# A nanobody against Acinetobacter TusB/DsrH

A protein surface made of a helix and a neighbouring strand poses a mixed chemical problem. Its hydrophobic side chains need cover, while its charged groups and backbone amides need either water or a partner. The target here is the sulfur relay protein TusB/DsrH from Acinetobacter, and the binder is a 123-residue nanobody.

Target sequence: MENQIYLIQSDYLKTQIHLSSLSQIADKTDPIILMGEAALHYNSSSLHIFENVYVLQADKLLVNMEMLPSNLKFIDYQQFAKIILQSKHCIRLN

Starting nanobody: QVQLVETGGGLVQAGGSLRLSCVASGGFSGAIAIGWFRQAPGKERDFVAGIFSGIGNTYYQDSVKGRFTISRDNAKNTVYLQMNSLKPEDTAVYYCKAMYAGNPYSPEQSDVWGRGTLVTVSS

Co-folded model of the target and the binder:
């Protein structure tokens, strides 16, 4: 079965709230994609349970490369489109 | 409700070409990504090619890379799959898919599929 994908596109403060909610509604195998200011939360404890957390290469400057969590991966737009299209559901939090 | 209609399938000799079209009722506005999948007899539906709606980046399954091209014509609300150098293993029903974002508090079906168009490649 295809996973449910979560796109987090909120500003810094709203993202904190969304990530707390995410731990209640998302499966640990669901891809979590942090976009824009949301990527500043790459190291949030709310994300530790998820197997696949993604940040776009275009947002790489928002992430401290020295302290990357093991579950965080950078993806380009081509990989992003593949992830989206292979899923049954895509939910945006903004 | 968005509905997707594929056309352009048919019978073609190996080495030949076909262009598939996917037209969206009401257009592709709001779609995050649009793509093509195919299902060969007795097989599961496999990803073929996709296009990201933003800047138009494309992705292809390795077996079709260099032979197939996905493209979009916004004025015609159409996504195309140009299939060149066709092989018998390309024989399948080809499906168009569009992915839309859902609401987390009122989740709805995010994907939309066409009914498919048959492509048969004879040797």

All structures and changes in binding come from computation, and none is measured. Numbering runs sequentially along each chain, without an antibody numbering scheme. Each round applies one or more swaps to the running best, initially the starting nanobody, which has no reliable placement on the target.

## The CDR loops

Round 1 tests I34P/T58E. In this variant, predicted recognition of the target is poorer than in the running best. Neither version settles into a dependable pose, so contacts offer no explanation. Proline in CDR1 removes a backbone NH and glutamate in CDR2 adds charge, but their effects cannot be separated.

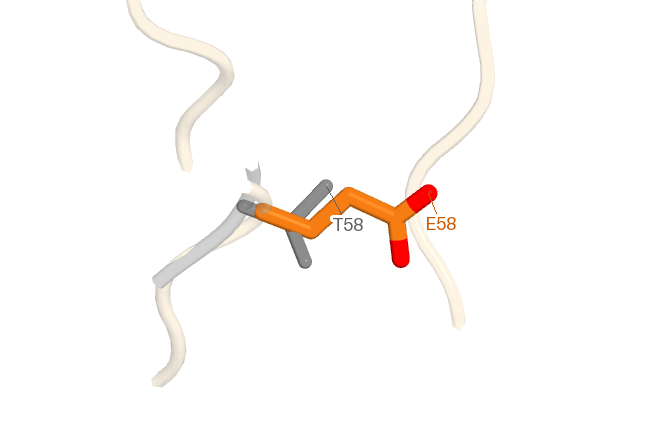
T58E, with the old binder laid onto the new pose and no target residue near enough to draw; close-ups show old side chains in gray, new ones in orange and target residues in blue. Each close-up shows one of several predicted models, with close polar atoms joined by dashes; the text follows the consensus of the predictions, so the two can differ.

Round 2 tests I32F/G102D, which is predicted to make the nanobody bind worse. An aromatic ring in CDR1 and a carboxylate in CDR3 leave the placement unresolved, and the starting sequence stays the running best.

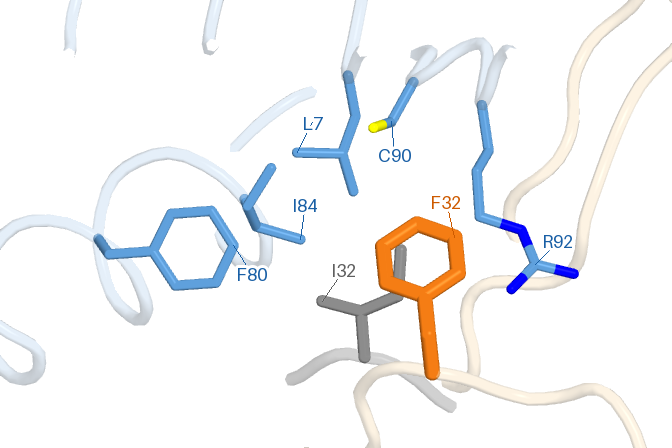
I32F with target L7, F80, I84, C90 and R92.

Round 3 tests I32L/Y100S/G102V. When these swaps are introduced, predicted binding improves greatly, and a well-defined complex appears. In CDR1, L32 rests against I84 of the target helix. In CDR3, S100 grazes target C90, and the backbone of V102 hydrogen-bonds to the backbone of target C90 and R92.

This resembles pairing between β-strands. Valine favors an extended backbone and may organize the loop better than glycine, though no swap can be credited alone. All three are carried forward.

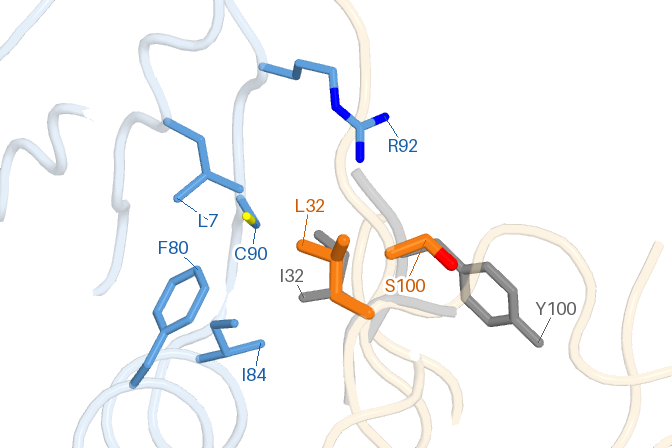
I32L and Y100S with target L7, F80, I84, C90 and R92.

## The target helix and its surroundings

Round 4 tests G35N/Y59F. Modelled recognition is far poorer than in the running best, and the pose becomes uncertain. Binder Y59 in CDR2 normally lies against target Q78 and K82 and hydrogen-bonds to K82. Phenylalanine keeps the ring but lacks the hydroxyl. Binder G35 in CDR1 only brushes target L85, where asparagine may not fit. Either change could be responsible.

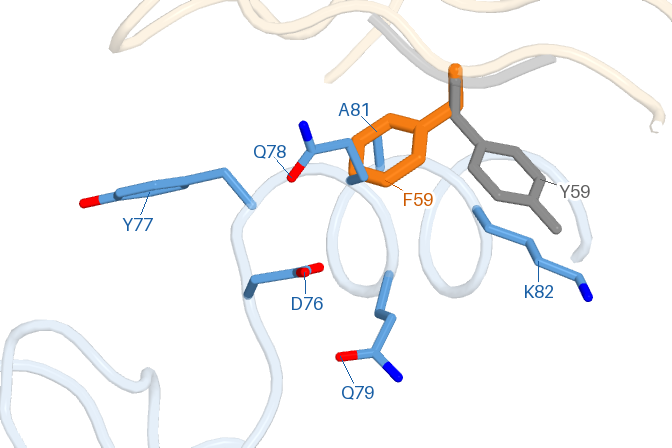
Y59F, laid onto the earlier design's pose, with target Y77, Q78, A81 and K82.

Round 5 tests F52H/N57I/M99I, which is expected to make the nanobody bind far worse. In the running best, F52 covers target Y77 and F80, N57 meets target Y77, and M99 reaches from CDR3 to target I84 and L85. The variant has no trustworthy placement. Histidine brings polarity to an aromatic patch, and isoleucine lacks methionine's flexible reach, so both are plausible costs.

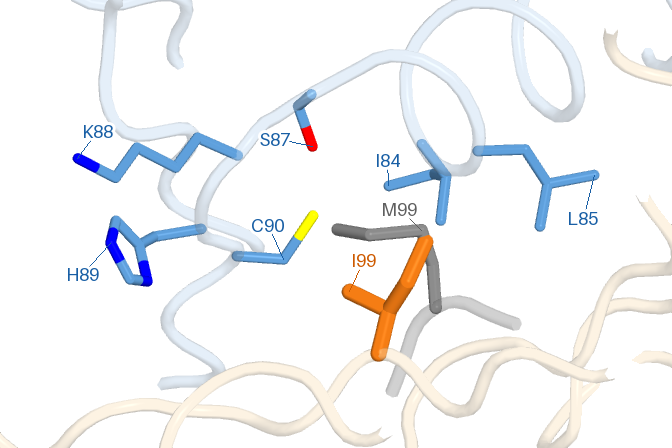
M99I with target I84, L85, S87, K88, H89 and C90.

Round 6 tests L32H/S100Q/Y105K. With these swaps, predicted binding declines. H32 gives up leucine's contact with target I84, meeting target L7 and hydrogen-bonding to R92 instead. Binder Q100 still only skims target C90, and CDR3 position 105 has no lasting contact either way. Binder D111 gains contact with target K88. The new polar interactions may not repay the lost hydrophobic cover.

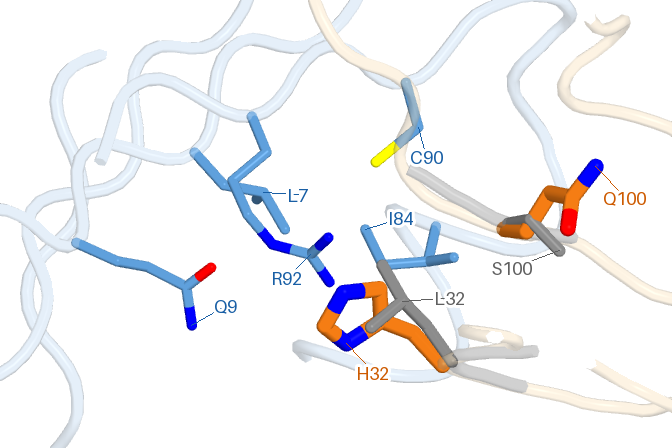
L32H and S100Q with target L7, Q9, I84, C90 and R92.

Round 7 tests I55T/N57I, both in CDR2. Predicted recognition is about equal to that of the running best. T55 loses isoleucine's contact with target Y77, while I57 keeps the one asparagine made. Binder F52 gains target I84, and binder Y59 loses its hydrogen bond to target K82. These changes may offset each other, and the swaps are not kept. The tolerance of I57 here suggests that the other swaps matter more in round 5.

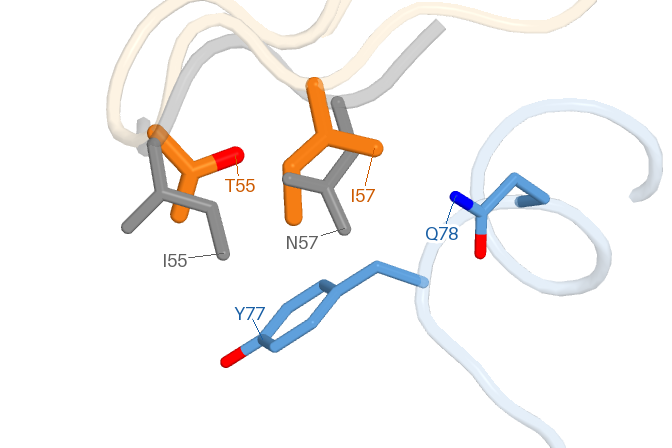
N57I and I55T with target Y77 and Q78.

## CDR3 at the target strand, with nearby CDR2 positions

Round 8 tests N103W/P104K/S110Q, which makes the nanobody bind far worse in the prediction. Beforehand, N103 lightly contacts target I91 and R92, and P104 sits against target I91 and L93. Binder S110 nestles by target H89 and C90, hydrogen-bonding to the C90 backbone. Afterwards no pose is dependable. Every replacement is larger, and lysine puts a charge where proline covers hydrophobic side chains, so several causes are possible.

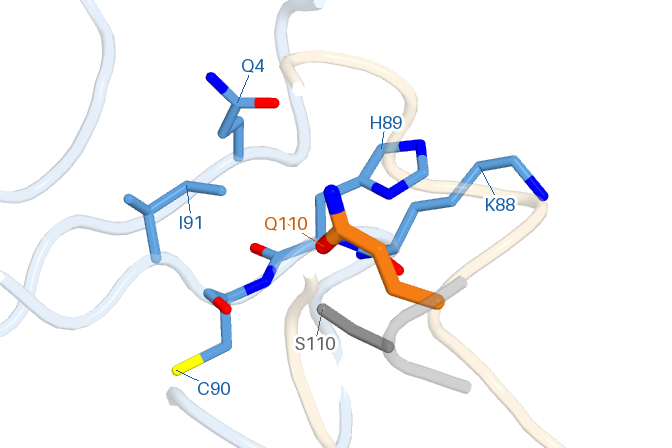
S110Q, laid onto the earlier design's pose, with target Q4, K88, H89, C90 and I91.

Round 9 tests Y105V/S110T. When the pair is introduced, computed binding declines sharply, and the placement is again uncertain. Binder Y105 has no persistent target contact to lose, although it could support the loop. Threonine retains the hydroxyl of S110, but its extra methyl may disturb the fit against target H89 and C90.

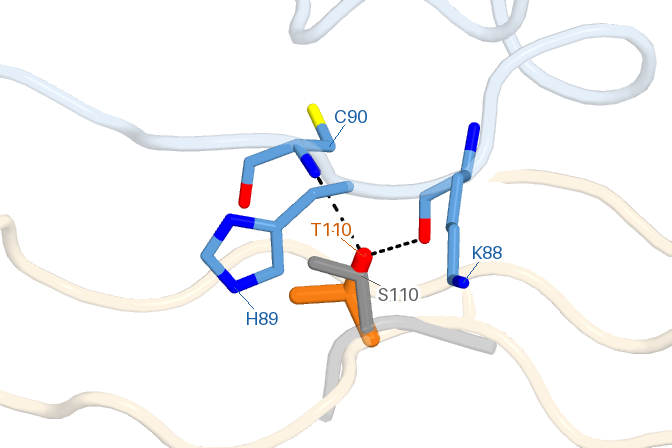
S110T with target K88, H89 and C90.

Round 10 tests G50K/T58S/M99A. Predicted recognition is far poorer than in the running best, with no clear pose. In CDR2, G50 and T58 make only marginal contact with target L85 and Q78, respectively. Lysine at 50 could force a long, charged side chain toward that leucine, while alanine at 99 removes most of the side chain covering target I84 and L85.

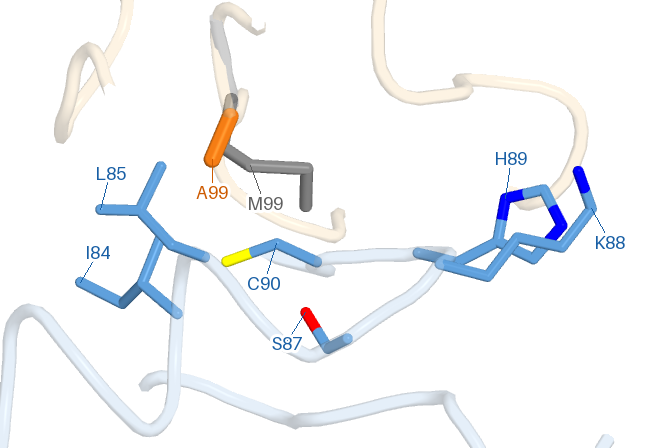
M99A, laid onto the earlier design's pose, with target I84, L85, S87, K88, H89 and C90.

Round 11 tests T58Y/A101S/S110T, which is predicted to make the nanobody bind far worse. The complex is no longer well defined. Tyrosine adds bulk near target Q78, and serine adds a hydroxyl where binder A101 leans on target R92. S110T recurs from round 9 with different companions, which casts suspicion on it without isolating it. The round 3 design remains the running best.

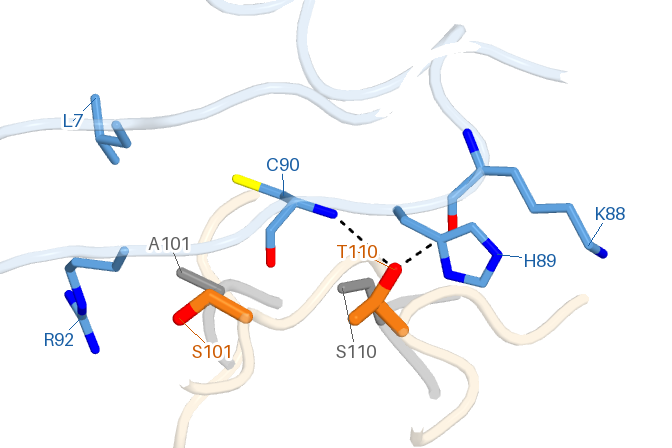
S110T and A101S with target L7, K88, H89, C90 and R92.

## CDR2 along the helix, with the CDR3 loop

Round 12 tests N57A. With this single swap, predicted binding improves greatly. A57 keeps the contact with target Y77 and adds Q78. Elsewhere, binder framework residue F47 gains target K82, and binder F52 gains target I84.

A small nonpolar side chain may let CDR2 sit closer to the helix without burying an amide. Isoleucine brings no comparable gain in round 7, albeit alongside I55T, so size probably matters as well as polarity. N57A is carried forward.

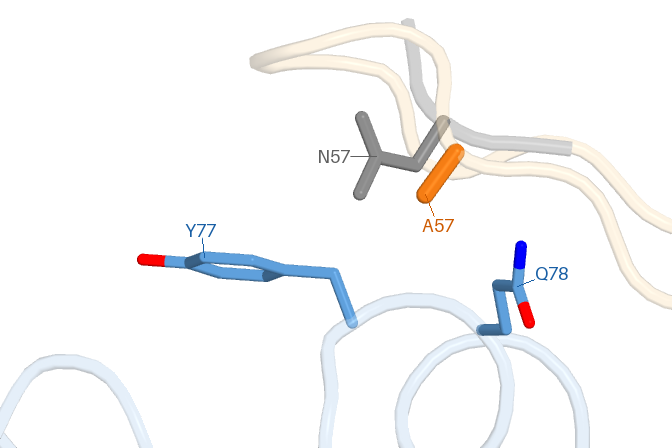
N57A with target Y77 and Q78.

Round 13 tests Y59E/V102I. Modelled recognition is far poorer than in the running best, and the pose is unresolved. Glutamate could in principle pair with target K82, but it removes the ring lying against target Q78 and K82. Isoleucine can make the same backbone bonds to the target strand as valine, though its extra carbon might crowd the loop. With round 4, this points tentatively to a need for the whole tyrosine at 59.

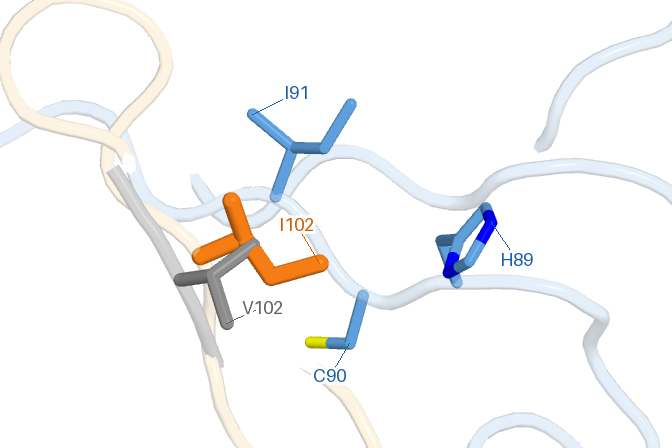
V102I with target H89, C90 and I91.

Round 14 tests F52L/N103P, which is expected to make the nanobody bind better. L52 keeps target Y77 and F80 and trades I84 for A81. P103 brushes target I91 and R92, where asparagine by now grazes only R92. Binder A57 loses target Q78, so that contact appears dispensable. Leucine may fit the helix more snugly, and proline may stiffen CDR3 just after its paired segment. The credit cannot be divided, and both swaps are carried forward.

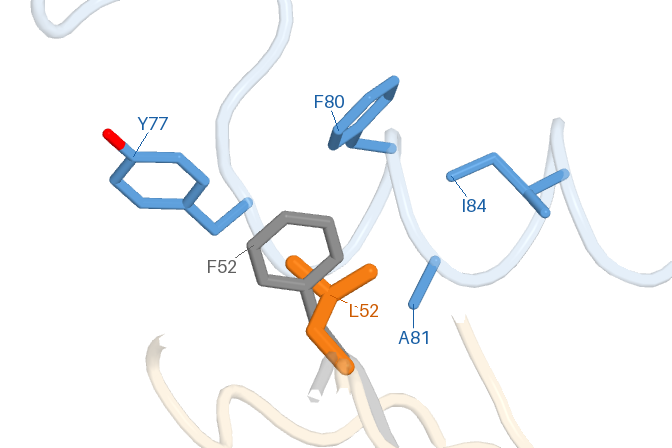
F52L with target Y77, F80, A81 and I84.

Round 15 tests L52G/Y105I. When these enter the running best, predicted binding declines steeply. G52 loses leucine's contacts with target Y77, F80 and A81, and I105 loses tyrosine's faint contact with target I25. Binder F47 leaves target K82 and Q86, while binder M99 gives up target L85 and gains C90. Removing the side chain at 52 probably loosens the hold along the helix.

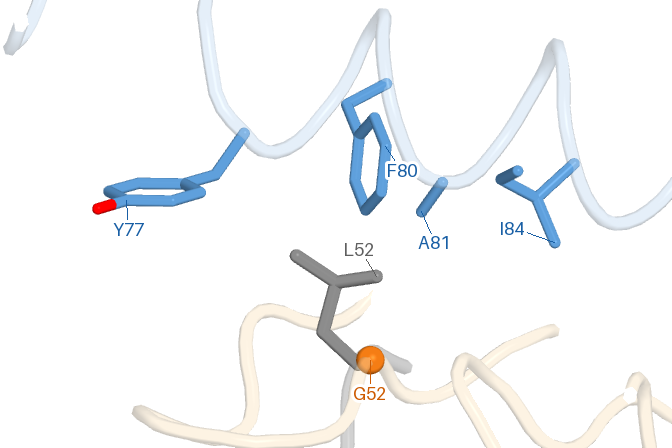
L52G with target Y77, F80, A81 and I84.

Round 16 tests T58R. In this variant, predicted recognition is roughly equal to that of the running best. Threonine's slight contact with target Q78 becomes a hydrogen bond from the backbone of R58, and binder A57 regains Q78. The arginine side chain finds no target partner, and the added contacts bring no clear benefit. T58 stays.

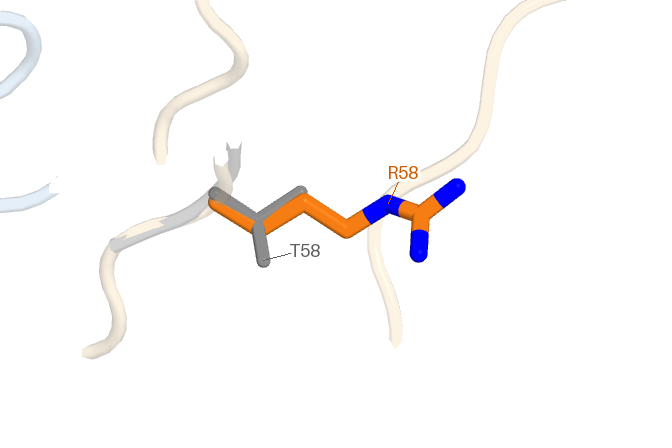
T58R, with no target residue near enough to draw.

## From the helix to the strand

Round 17 tests A33I/P103E, which is predicted to make the nanobody bind far worse. In CDR1, I33 adds target A81 to alanine's contacts with I84 and L85. E103 only skims target I91, R92 and N94, forming no salt bridge. Binder M99 gains target S87, but binder F47, A57 and Y59 lose, respectively, target Q86, Y77 and the hydrogen bond to K82. The larger isoleucine may wedge the helix away, although losing the proline could also contribute.

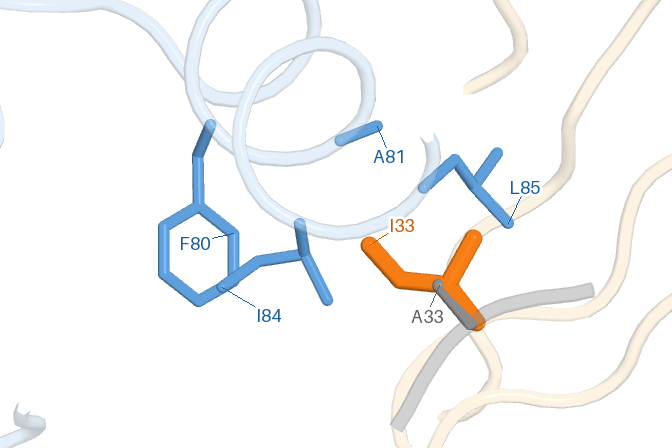
A33I with target F80, A81, I84 and L85.

Round 18 tests S110M. With this swap alone, computed binding declines sharply. Methionine still touches target H89 and C90 and adds I91, but it loses the hydrogen bonds serine now makes to H89 and the C90 backbone. Binder M99 gives up target L85 and gains K88, and the backbone of binder A101 gains a hydrogen bond to target R92. Together with the glutamine and threonine variants, this suggests that position 110 needs both a hydroxyl and very little bulk.

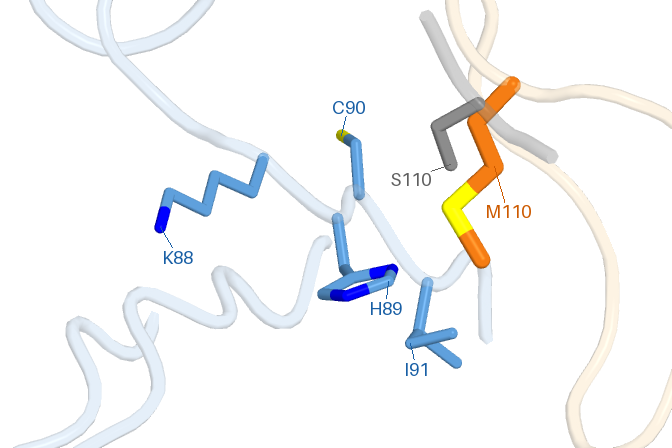
S110M with target K88, H89, C90 and I91.

## What the target wants from a binder

The overall best is the round 14 design, carrying I32L/F52L/N57A/Y100S/G102V/N103P. It is predicted to bind far better than the start, with a confidently modelled interface.

Final nanobody: QVQLVETGGGLVQAGGSLRLSCVASGGFSGALAIGWFRQAPGKERDFVAGILSGIGATYYQDSVKGRFTISRDNAKNTVYLQMNSLKPEDTAVYYCKAMSAVPPYSPEQSDVWGRGTLVTVSS

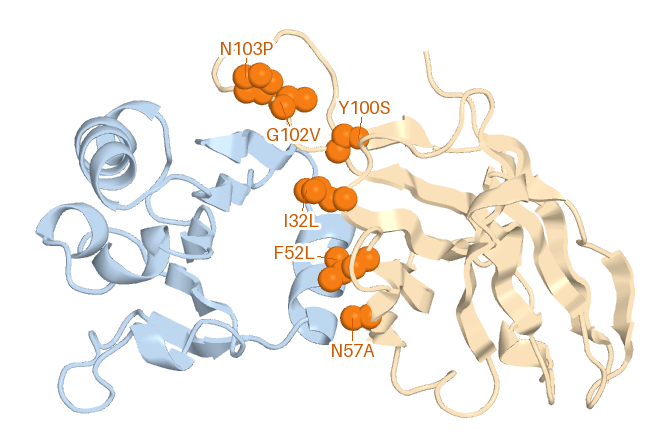
The whole final complex, with the target in pale blue, the binder in pale orange and side chains that differ from the start as orange spheres.

Along the helix, the predictions favor closely fitted nonpolar side chains. Binder L32, A33 and M99, with framework F37 and F47, cover the patch formed by target I84 and L85. Binder L52, I55 and a small A57 gather around target Y77, while Y59 supplies a ring and a hydroxyl at target Q78 and K82.

Along the strand, they favor backbone pairing and compact residues. Binder V102 pairs with target C90 and R92, flanked by A101 and P103, and P104 covers target I91 and L93. Serine at 110 bonds to target H89 and C90. Between helix and strand, binder K97 hydrogen-bonds to the backbone of target L85 and S87, and binder D111 forms a salt bridge with target K88, though neither is tested by a swap.

The clearest single-swap lessons are to prefer alanine to asparagine at binder position 57 and serine to methionine at 110. With less certainty, because the swaps come in groups, the predictions argue against bulk at 33, 35 and 50, histidine at 32 or 52, glycine at 52, and replacing Y59 or M99. They give little reward for added contacts that displace existing hydrogen bonds or hydrophobic cover.